# Minibinder design against a Shewanella AAA family ATPase

Target sequence: MLNRFSGNSLFILDEPEASLSPTRQMTFMATINQLIQKNSQFIIATHSPILLSYPNSTIYRVSEDGFNLINYEETDAYQITQAFLKNPNRMFRELFK

Starting binder: MVEYLALITGEEPADLSRLPPARSRRRALREAAIVVLEKNPLRVGASGVDNPDLADEIREELQ

Predicted starting complex, target first:
């Protein structure tokens, strides 16, 4: 075991999904869960609807209005991804007007 | 201009709602880290913002 994963640590991650497939993002969440069980903490800046869905995460929207607590379903990552998956042709009609 | 921070702490989360607006994602991460560390101090220092290499290291060590 390496010192960086010994537990009781704070991990600060800046868009860690940038080089990860959706499958690798799922594996990454499993790793987070293992480290959480070892009393670690995470702060993740992300626009990934996969990472933002992590159970019991607390999500802040950071903007010119400051830090505002929001629910996962209120994020534009969720809203836009869900809309595309439900009806991509409708989204293309809106985009290509 | 709009960023999202996910806090995963396993216990009572730090409250960031009183923080002033951040000008960048890096500043938002830094300010959040300070509040989180005040709530749950570490035995070992935390890594800083702009740490994509840490994510890669975590993936390598546990995959």
């Amino acid at each position: 075991m390496l010192n960086r994963f010994s537990g009781n640590s704070l991990f600060i991650l800046d868009e860690p999904e940038a080089s990860l497939s959706p499958t690798r993002q799922m594996t990454f969440m499993a790793t987070i869960n293992q480290l959480i069980q070892k009393n670690s903490q995470f702060i993740i800046a992300t626009h990934s609807p996969i990472l933002l869905s992590y159970p019991n995460s607390t999500i802040y929207r950071v903007s010119e209005d400051g830090f505002n607590l929001i629910n996962y379903e209120e994020t534009d990552a969720y809203q836009i991804t869900q809309a595309f998956l439900k009806n991509p042709n409708r989204m293309f009609r809106e985009l290509f007007k | 201009m709009v960023e999202y921070l996910a806090l995963i702490t396993g216990e009572e989360p730090a409250d960031l709602s009183r923080l002033p607006p951040a000008r960048s994602r890096r500043r938002a991460l830094r300010e959040a880290a300070i509040v989180v560390l005040e709530k749950n101090p570490l035995r070992v220092g935390a890594s800083g913002v702009d740490n994509p290499d840490l994510a890669d290291e975590i993936r390598e060590e546990l995959q």

All structures were computer models, and every effect on binding was predicted from them rather than measured.

Round 1. With the replacements A6H and I8N, predicted binding dropped sharply from that of the starting design, which remained the reference. Both positions, in the binder's first strand, kept their backbone hydrogen bonds to target I44 and F42. H6 added contacts with target L52, Y54 and S57, while N8 lost the isoleucine's packing against target I32 and F42. Histidine may have crowded a site suited to alanine, but the two effects could not be separated.

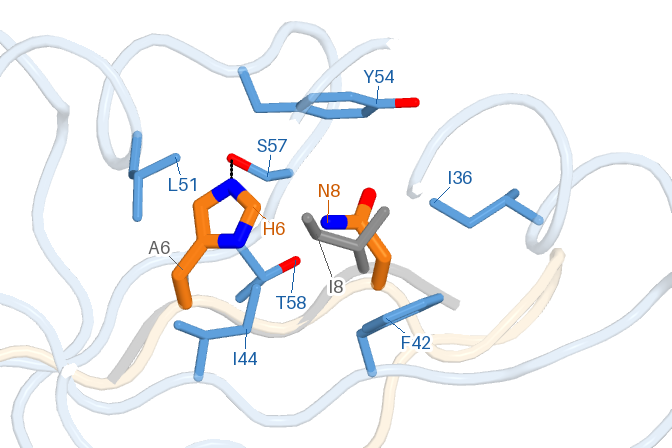
A6H and I8N near target I36, F42, I44, Y54 and S57, with old side chains in gray, new ones in orange and target residues in blue. Throughout, dashed lines are the polar contacts of just the one model drawn; the description keeps to bonds found in a majority of the models.

Round 2. For V2T with E3A, the predicted call was no difference, and the reference stood. T2, just ahead of the first strand, lay against target R61 as valine had. A3 kept the backbone bond to target V62 but shed both a hydrogen bond to target H47 and a like-charge approach to target E15, changes that may have offset each other.

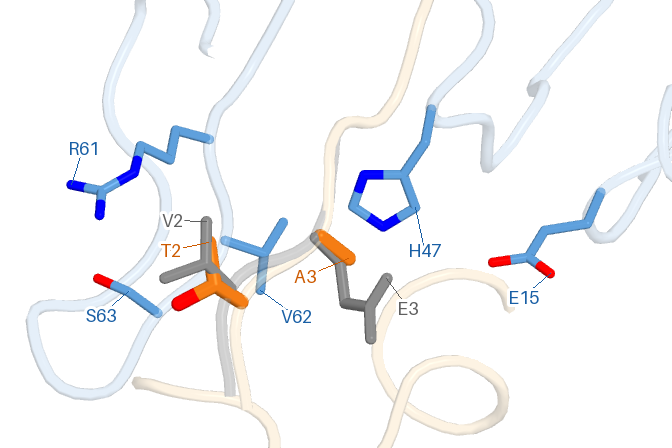
V2T and E3A beside target E15, H47, R61 and V62.

Round 3. I8S was predicted to be neutral for binding and was not kept. Serine gave up hydrophobic contact with target I32, I36 and F42, but preserved the backbone pairing and gained a hydrogen bond to target S57. A large hydrophobic residue thus seemed dispensable here, casting more suspicion on A6H in round 1.

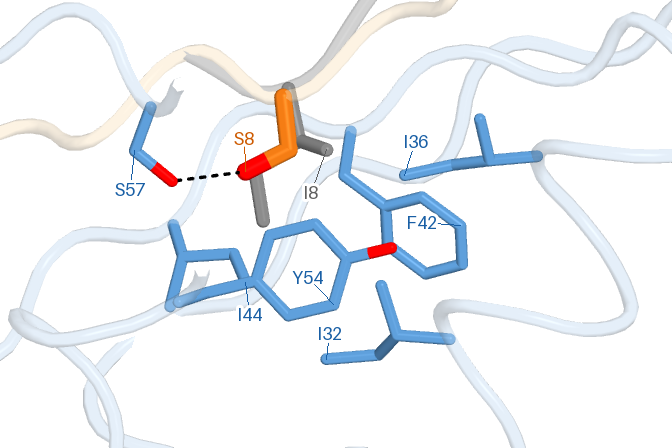
I8S among target I32, I36, F42, Y54 and S57.

Round 4. A28V left an equally good binder in the prediction, and the reference was unchanged. In the first helix, valine met the same target residues as alanine, V62 and F67. The patch apparently had room for the extra methyl groups without rewarding them.

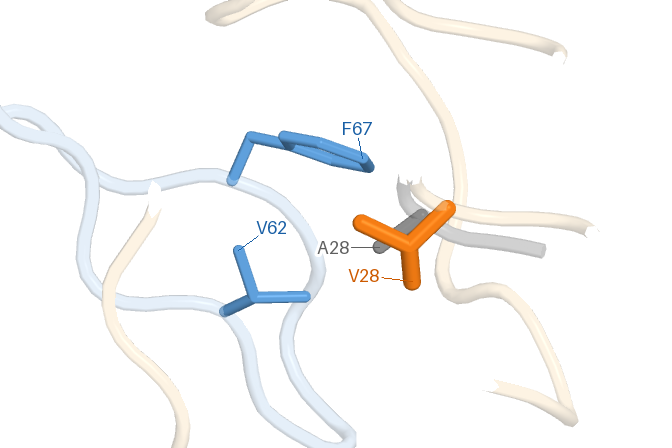
A28V next to target V62 and F67.

Round 5. A6R with R59S yielded a looser predicted binder and was discarded. R6 made new hydrogen bonds to target S57 and the backbone of target L52, Y54 and T58. In the second helix, R59 had only grazed target L20 and F28, and serine made no lasting contact. Neither replacement was isolated, but a bulky residue at binder position 6 again accompanied a loss, suggesting that its added contacts came at a cost in fit.

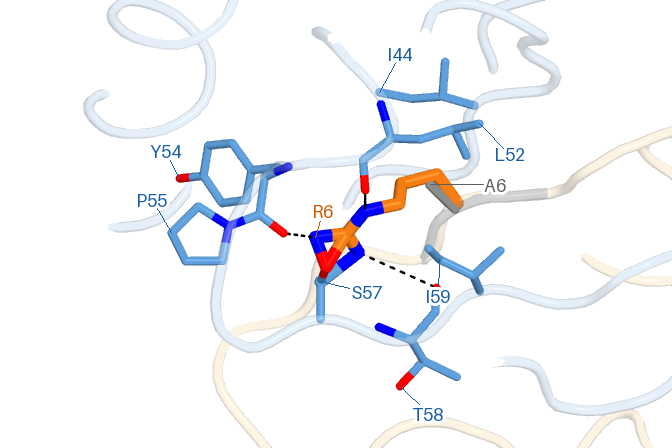
A6R with target L52, Y54, S57, T58 and I59.

Round 6. Given L16R and R25K, modelled binding fell steeply, so neither was retained. Binder loop residue L16 had rested on target Y60 and F67, with a hydrogen bond from its backbone to Y60; arginine hardly reached Y60. In the first helix, K25 preserved the salt bridges to target D14 and E15. Losing the leucine's fit against the aromatic rings was therefore the likelier cause.

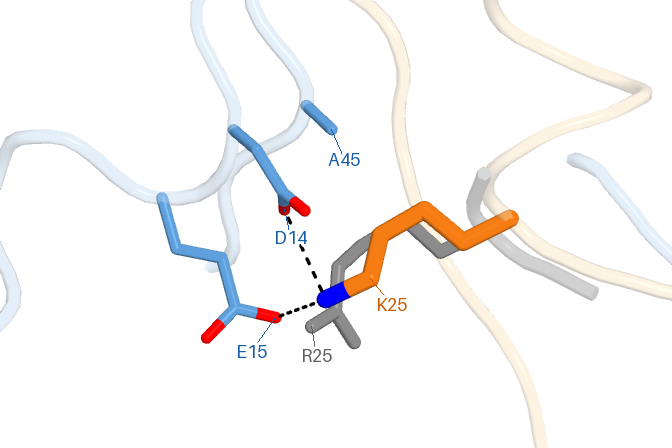
R25K near target D14, E15 and A45.

Round 7. For L19Y with I58R, the computed call was worse, and the reference stayed. Y19, in the loop before the first helix, still touched target F67. In the second helix, I58 had leaned on target F11, whereas arginine only skimmed it and its neighbors. A charged side chain plausibly suited that hydrophobic surface poorly, though either replacement could have been responsible.

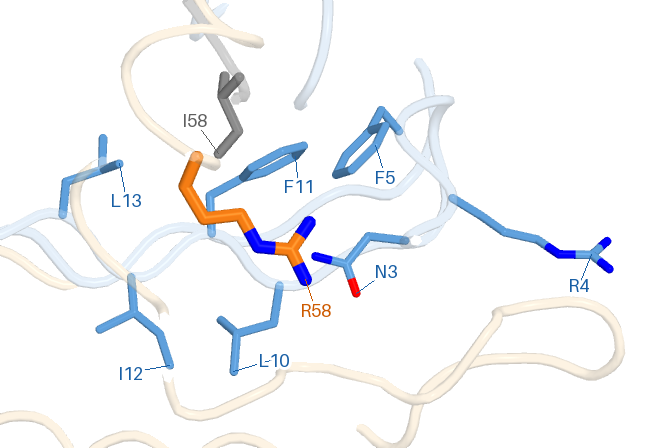
I58R near target L10, F11 and L13, with the old binder overlaid on the new pose.

Round 8. L19F was unfavorable for predicted binding and was set aside. Phenylalanine met target F67 just as leucine had, so the direct contact did not explain the loss. Nearby, binder L7 and D15 lost contact with target Y60 while binder A14 gained a backbone bond to it. The D15 and A14 changes had also accompanied L19Y, hinting that an aromatic ring here shifted the loop.

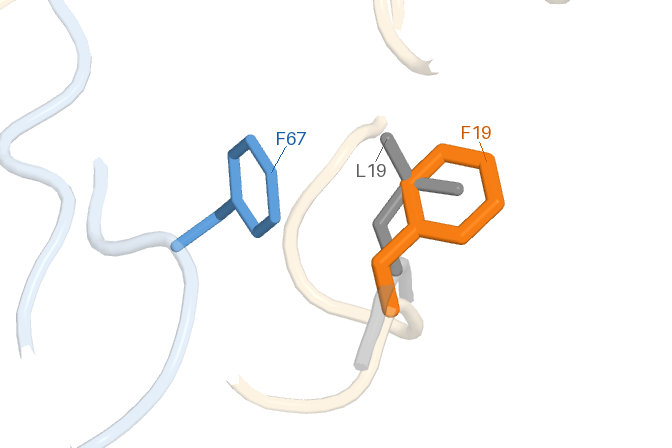
L19F beside target F67.

Round 9. E3A with G45I left the design a stronger predicted binder, and it became the reference. A3 again lost the bond to target H47 and the like-charge approach to target E15. In the binder's second strand, G45 had made no stable contact, but isoleucine formed backbone hydrogen bonds with target L10 and I12 and lay against target S9 and F11. Since E3A had made no difference alongside V2T, this new pairing was the probable source of the gain; isoleucine favors strand geometry much more than flexible glycine does.

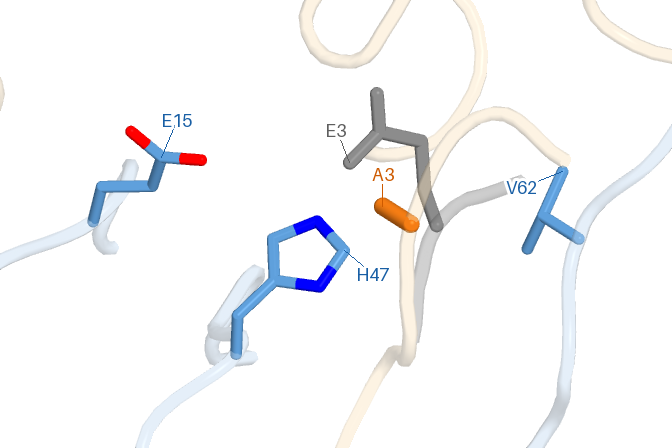
E3A with target E15, H47 and V62.

Round 10. L5V, applied to the new reference, yielded a binder predicted to be equivalent and was not adopted. The shorter first-strand side chain no longer reached target A45 or F67. It still touched target V62 and paired with the backbone of target Y60, which apparently sufficed.

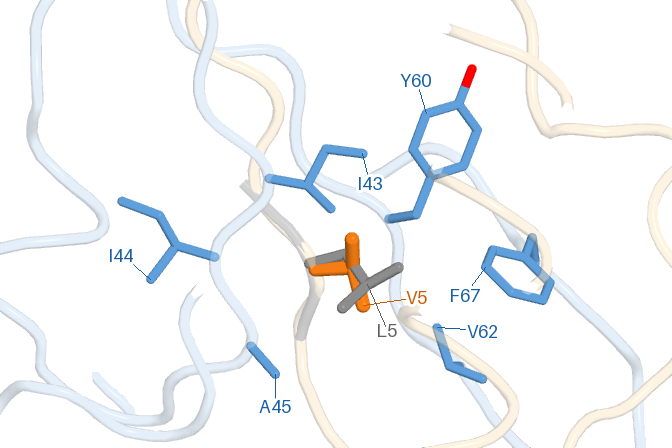
L5V among target A45, Y60, V62 and F67.

Round 11. With A3E and I45S, predicted binding stayed level, and the reference kept A3 and I45. Glutamate regained its earlier contacts, while S45 lost contact with target S9 but still touched target F11 and paired with target L10 and I12. This variant differed from the start only by serine for glycine at position 45, suggesting that the earlier gain owed more to backbone pairing than to hydrophobic bulk.

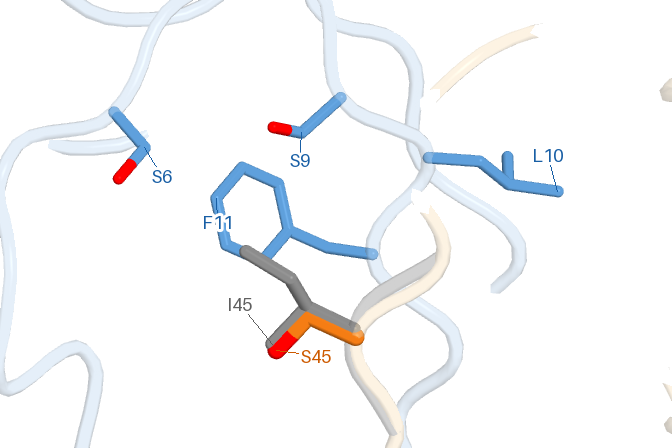
I45S near target S9, L10 and F11.

Round 12. For A32Y, the predicted call was far worse, and alanine stayed. Both residues touched target I43 from the first helix, but with tyrosine present, binder V36 lost its own contact with I43. The large ring probably kept the helix from seating closely.

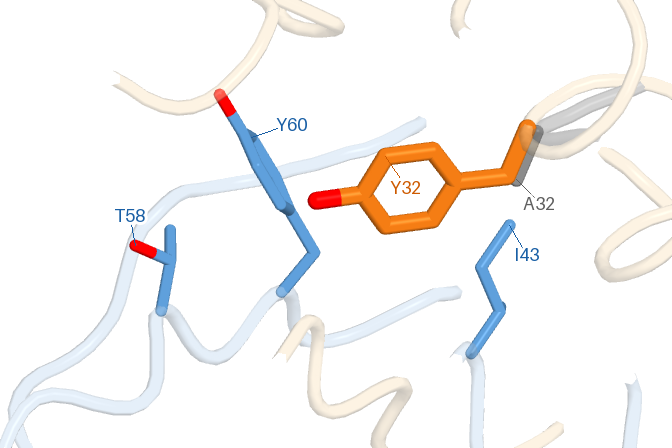
A32Y with target I43, T58 and Y60.

Round 13. A22V was neutral for computed binding and was not carried forward. Sitting just before the first helix, valine touched target F67 as alanine had and found no new partner for its added bulk.

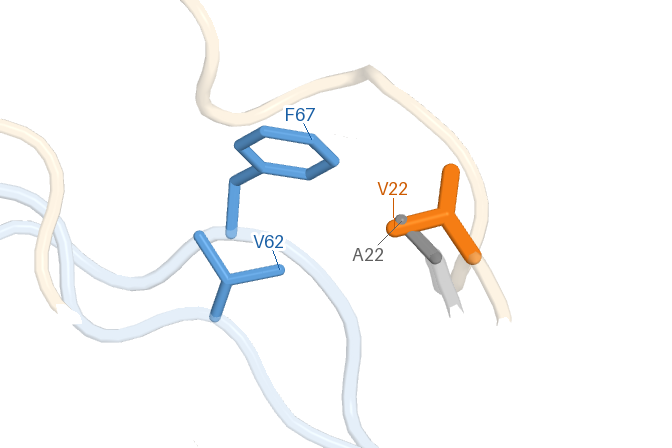
A22V beside target V62 and F67.

Round 14. I45W left the design a stronger binder by prediction and gave a new reference. Tryptophan preserved the backbone bonds to target L10 and I12 and the contact with target F11, while also reaching target M1 and hydrogen bonding to target S9. Binder V44 came to rest on target I12 as well. The broad indole ring, which can donate a hydrogen bond, likely reinforced an already paired strand.

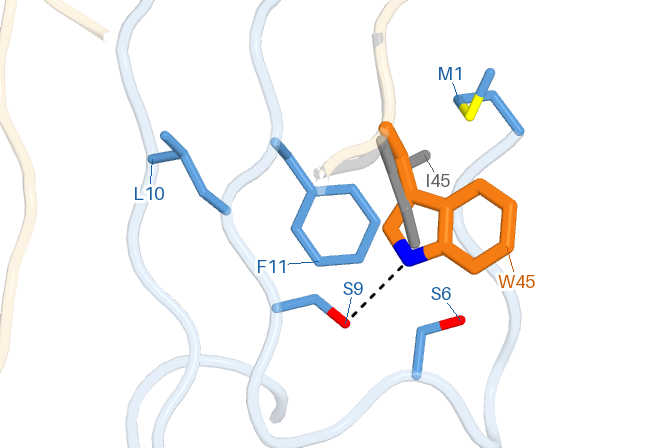
I45W among target M1, S9, L10 and F11.

Round 15. L5I with A14E yielded a binder modelled as equivalent to the reference, and neither was kept. I5 held its backbone pairing and its contacts with target A45 and V62 but lost target F67, a loss also tolerated with valine. Binder loop position 14 only brushed target Y60 with either side chain.

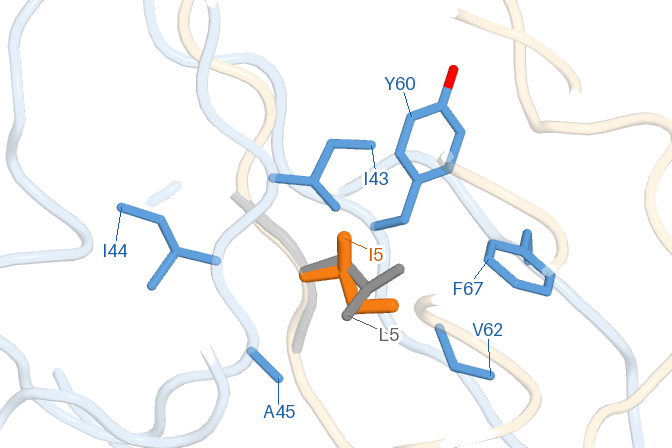
L5I near target A45, Y60, V62 and F67.

Round 16. Given L42Q, expected binding dropped greatly, and leucine was retained. In the loop leading into the second strand, L42 had nestled against target N8, S9, L10 and Q41, whereas glutamine made no persistent contact. Binder R43 also lost its backbone bonds to target N8 and L10. The leucine seemed to anchor the start of the strand in a way the polar amide could not.

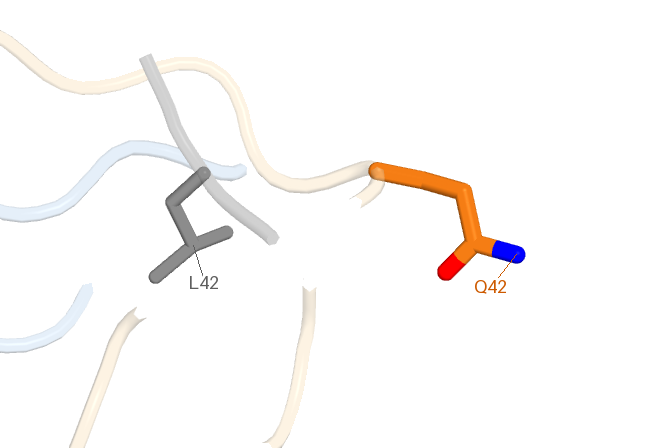
L42Q with the old binder overlaid on the new pose and no target residue near enough to show.

Round 17. For L16S with L42F, the modelled call was far worse, so the reference stood. S16 still touched target Y60 but lost its backbone bond to that residue and its contact with target F67. F42 stayed against target N8, S9 and Q41 but no longer met target L10. Each replacement removed a hydrophobic contact, and either or both may have caused the drop.

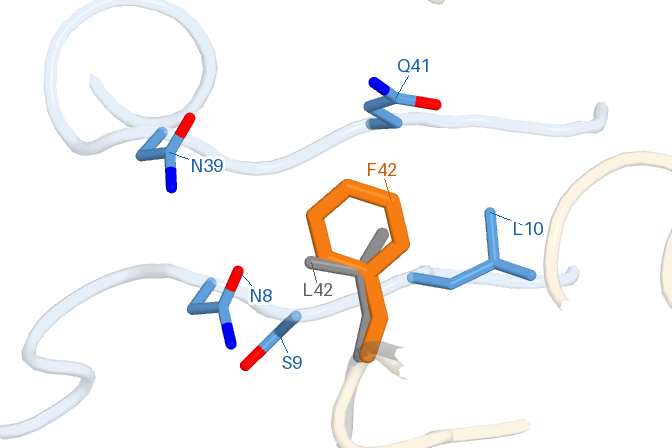
L42F with target N8, S9, L10 and Q41.

Round 18. L16A with R25Y was strongly unfavorable for predicted binding and was rejected. A16 kept its ties to target Y60 but fell short of target F67. Y25 touched target A45 but, being uncharged, gave up the salt bridges to target D14 and E15. Both losses were plausible causes, and their shares could not be told apart.

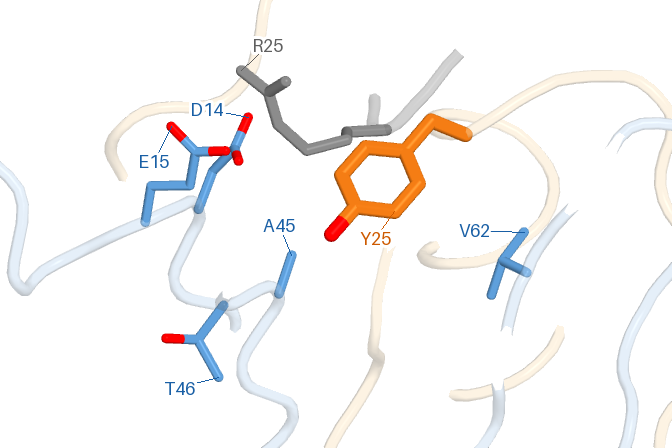
R25Y beside target D14, E15 and A45.

The best design was the reference from round 14. It differed from the start by E3A and G45W, was predicted to bind far better, and had a confidently modelled interface.

Final binder: MVAYLALITGEEPADLSRLPPARSRRRALREAAIVVLEKNPLRVWASGVDNPDLADEIREELQ

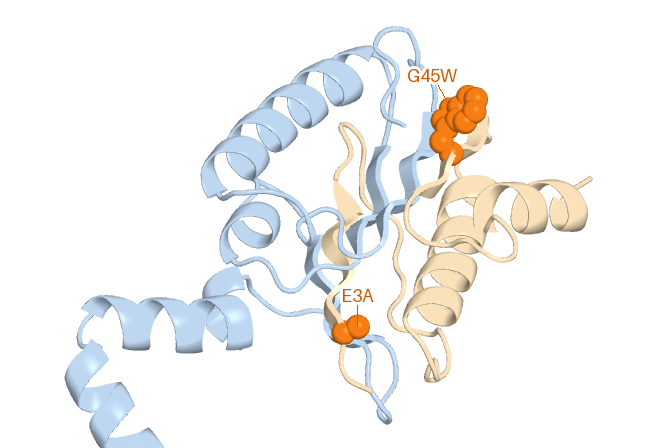
The final complex, with the target in pale blue, the binder in pale orange and the side chains changed by E3A and G45W as orange spheres.

Overall, the predictions favored a binder that paired a strand with each of two target regions. Binder residues 3 to 8 made backbone bonds along target F42 to T46 and T58 to V62, with binder Y4, never varied, making broad side-chain contact. The second strand paired along target N8 to D14, and the gains appeared there: at binder position 45, serine or isoleucine did better than glycine, and tryptophan did best. Leucine was preferred at binder position 42, beside target L10, and at 19, against target F67. Paired replacements also pointed, less certainly, to a small residue at binder position 6, leucine at 16 against target Y60 and F67, and a positive charge at 25 facing target D14 and E15.

Binder positions 2, 3, 5, 8, 14, 22 and 28 tolerated some replacements without clear benefit. The predictions disfavored an aromatic ring at binder position 19, tyrosine in place of the small alanine at 32, and polar glutamine at 42; every design that enlarged binder A6 or replaced binder L16 also fared worse.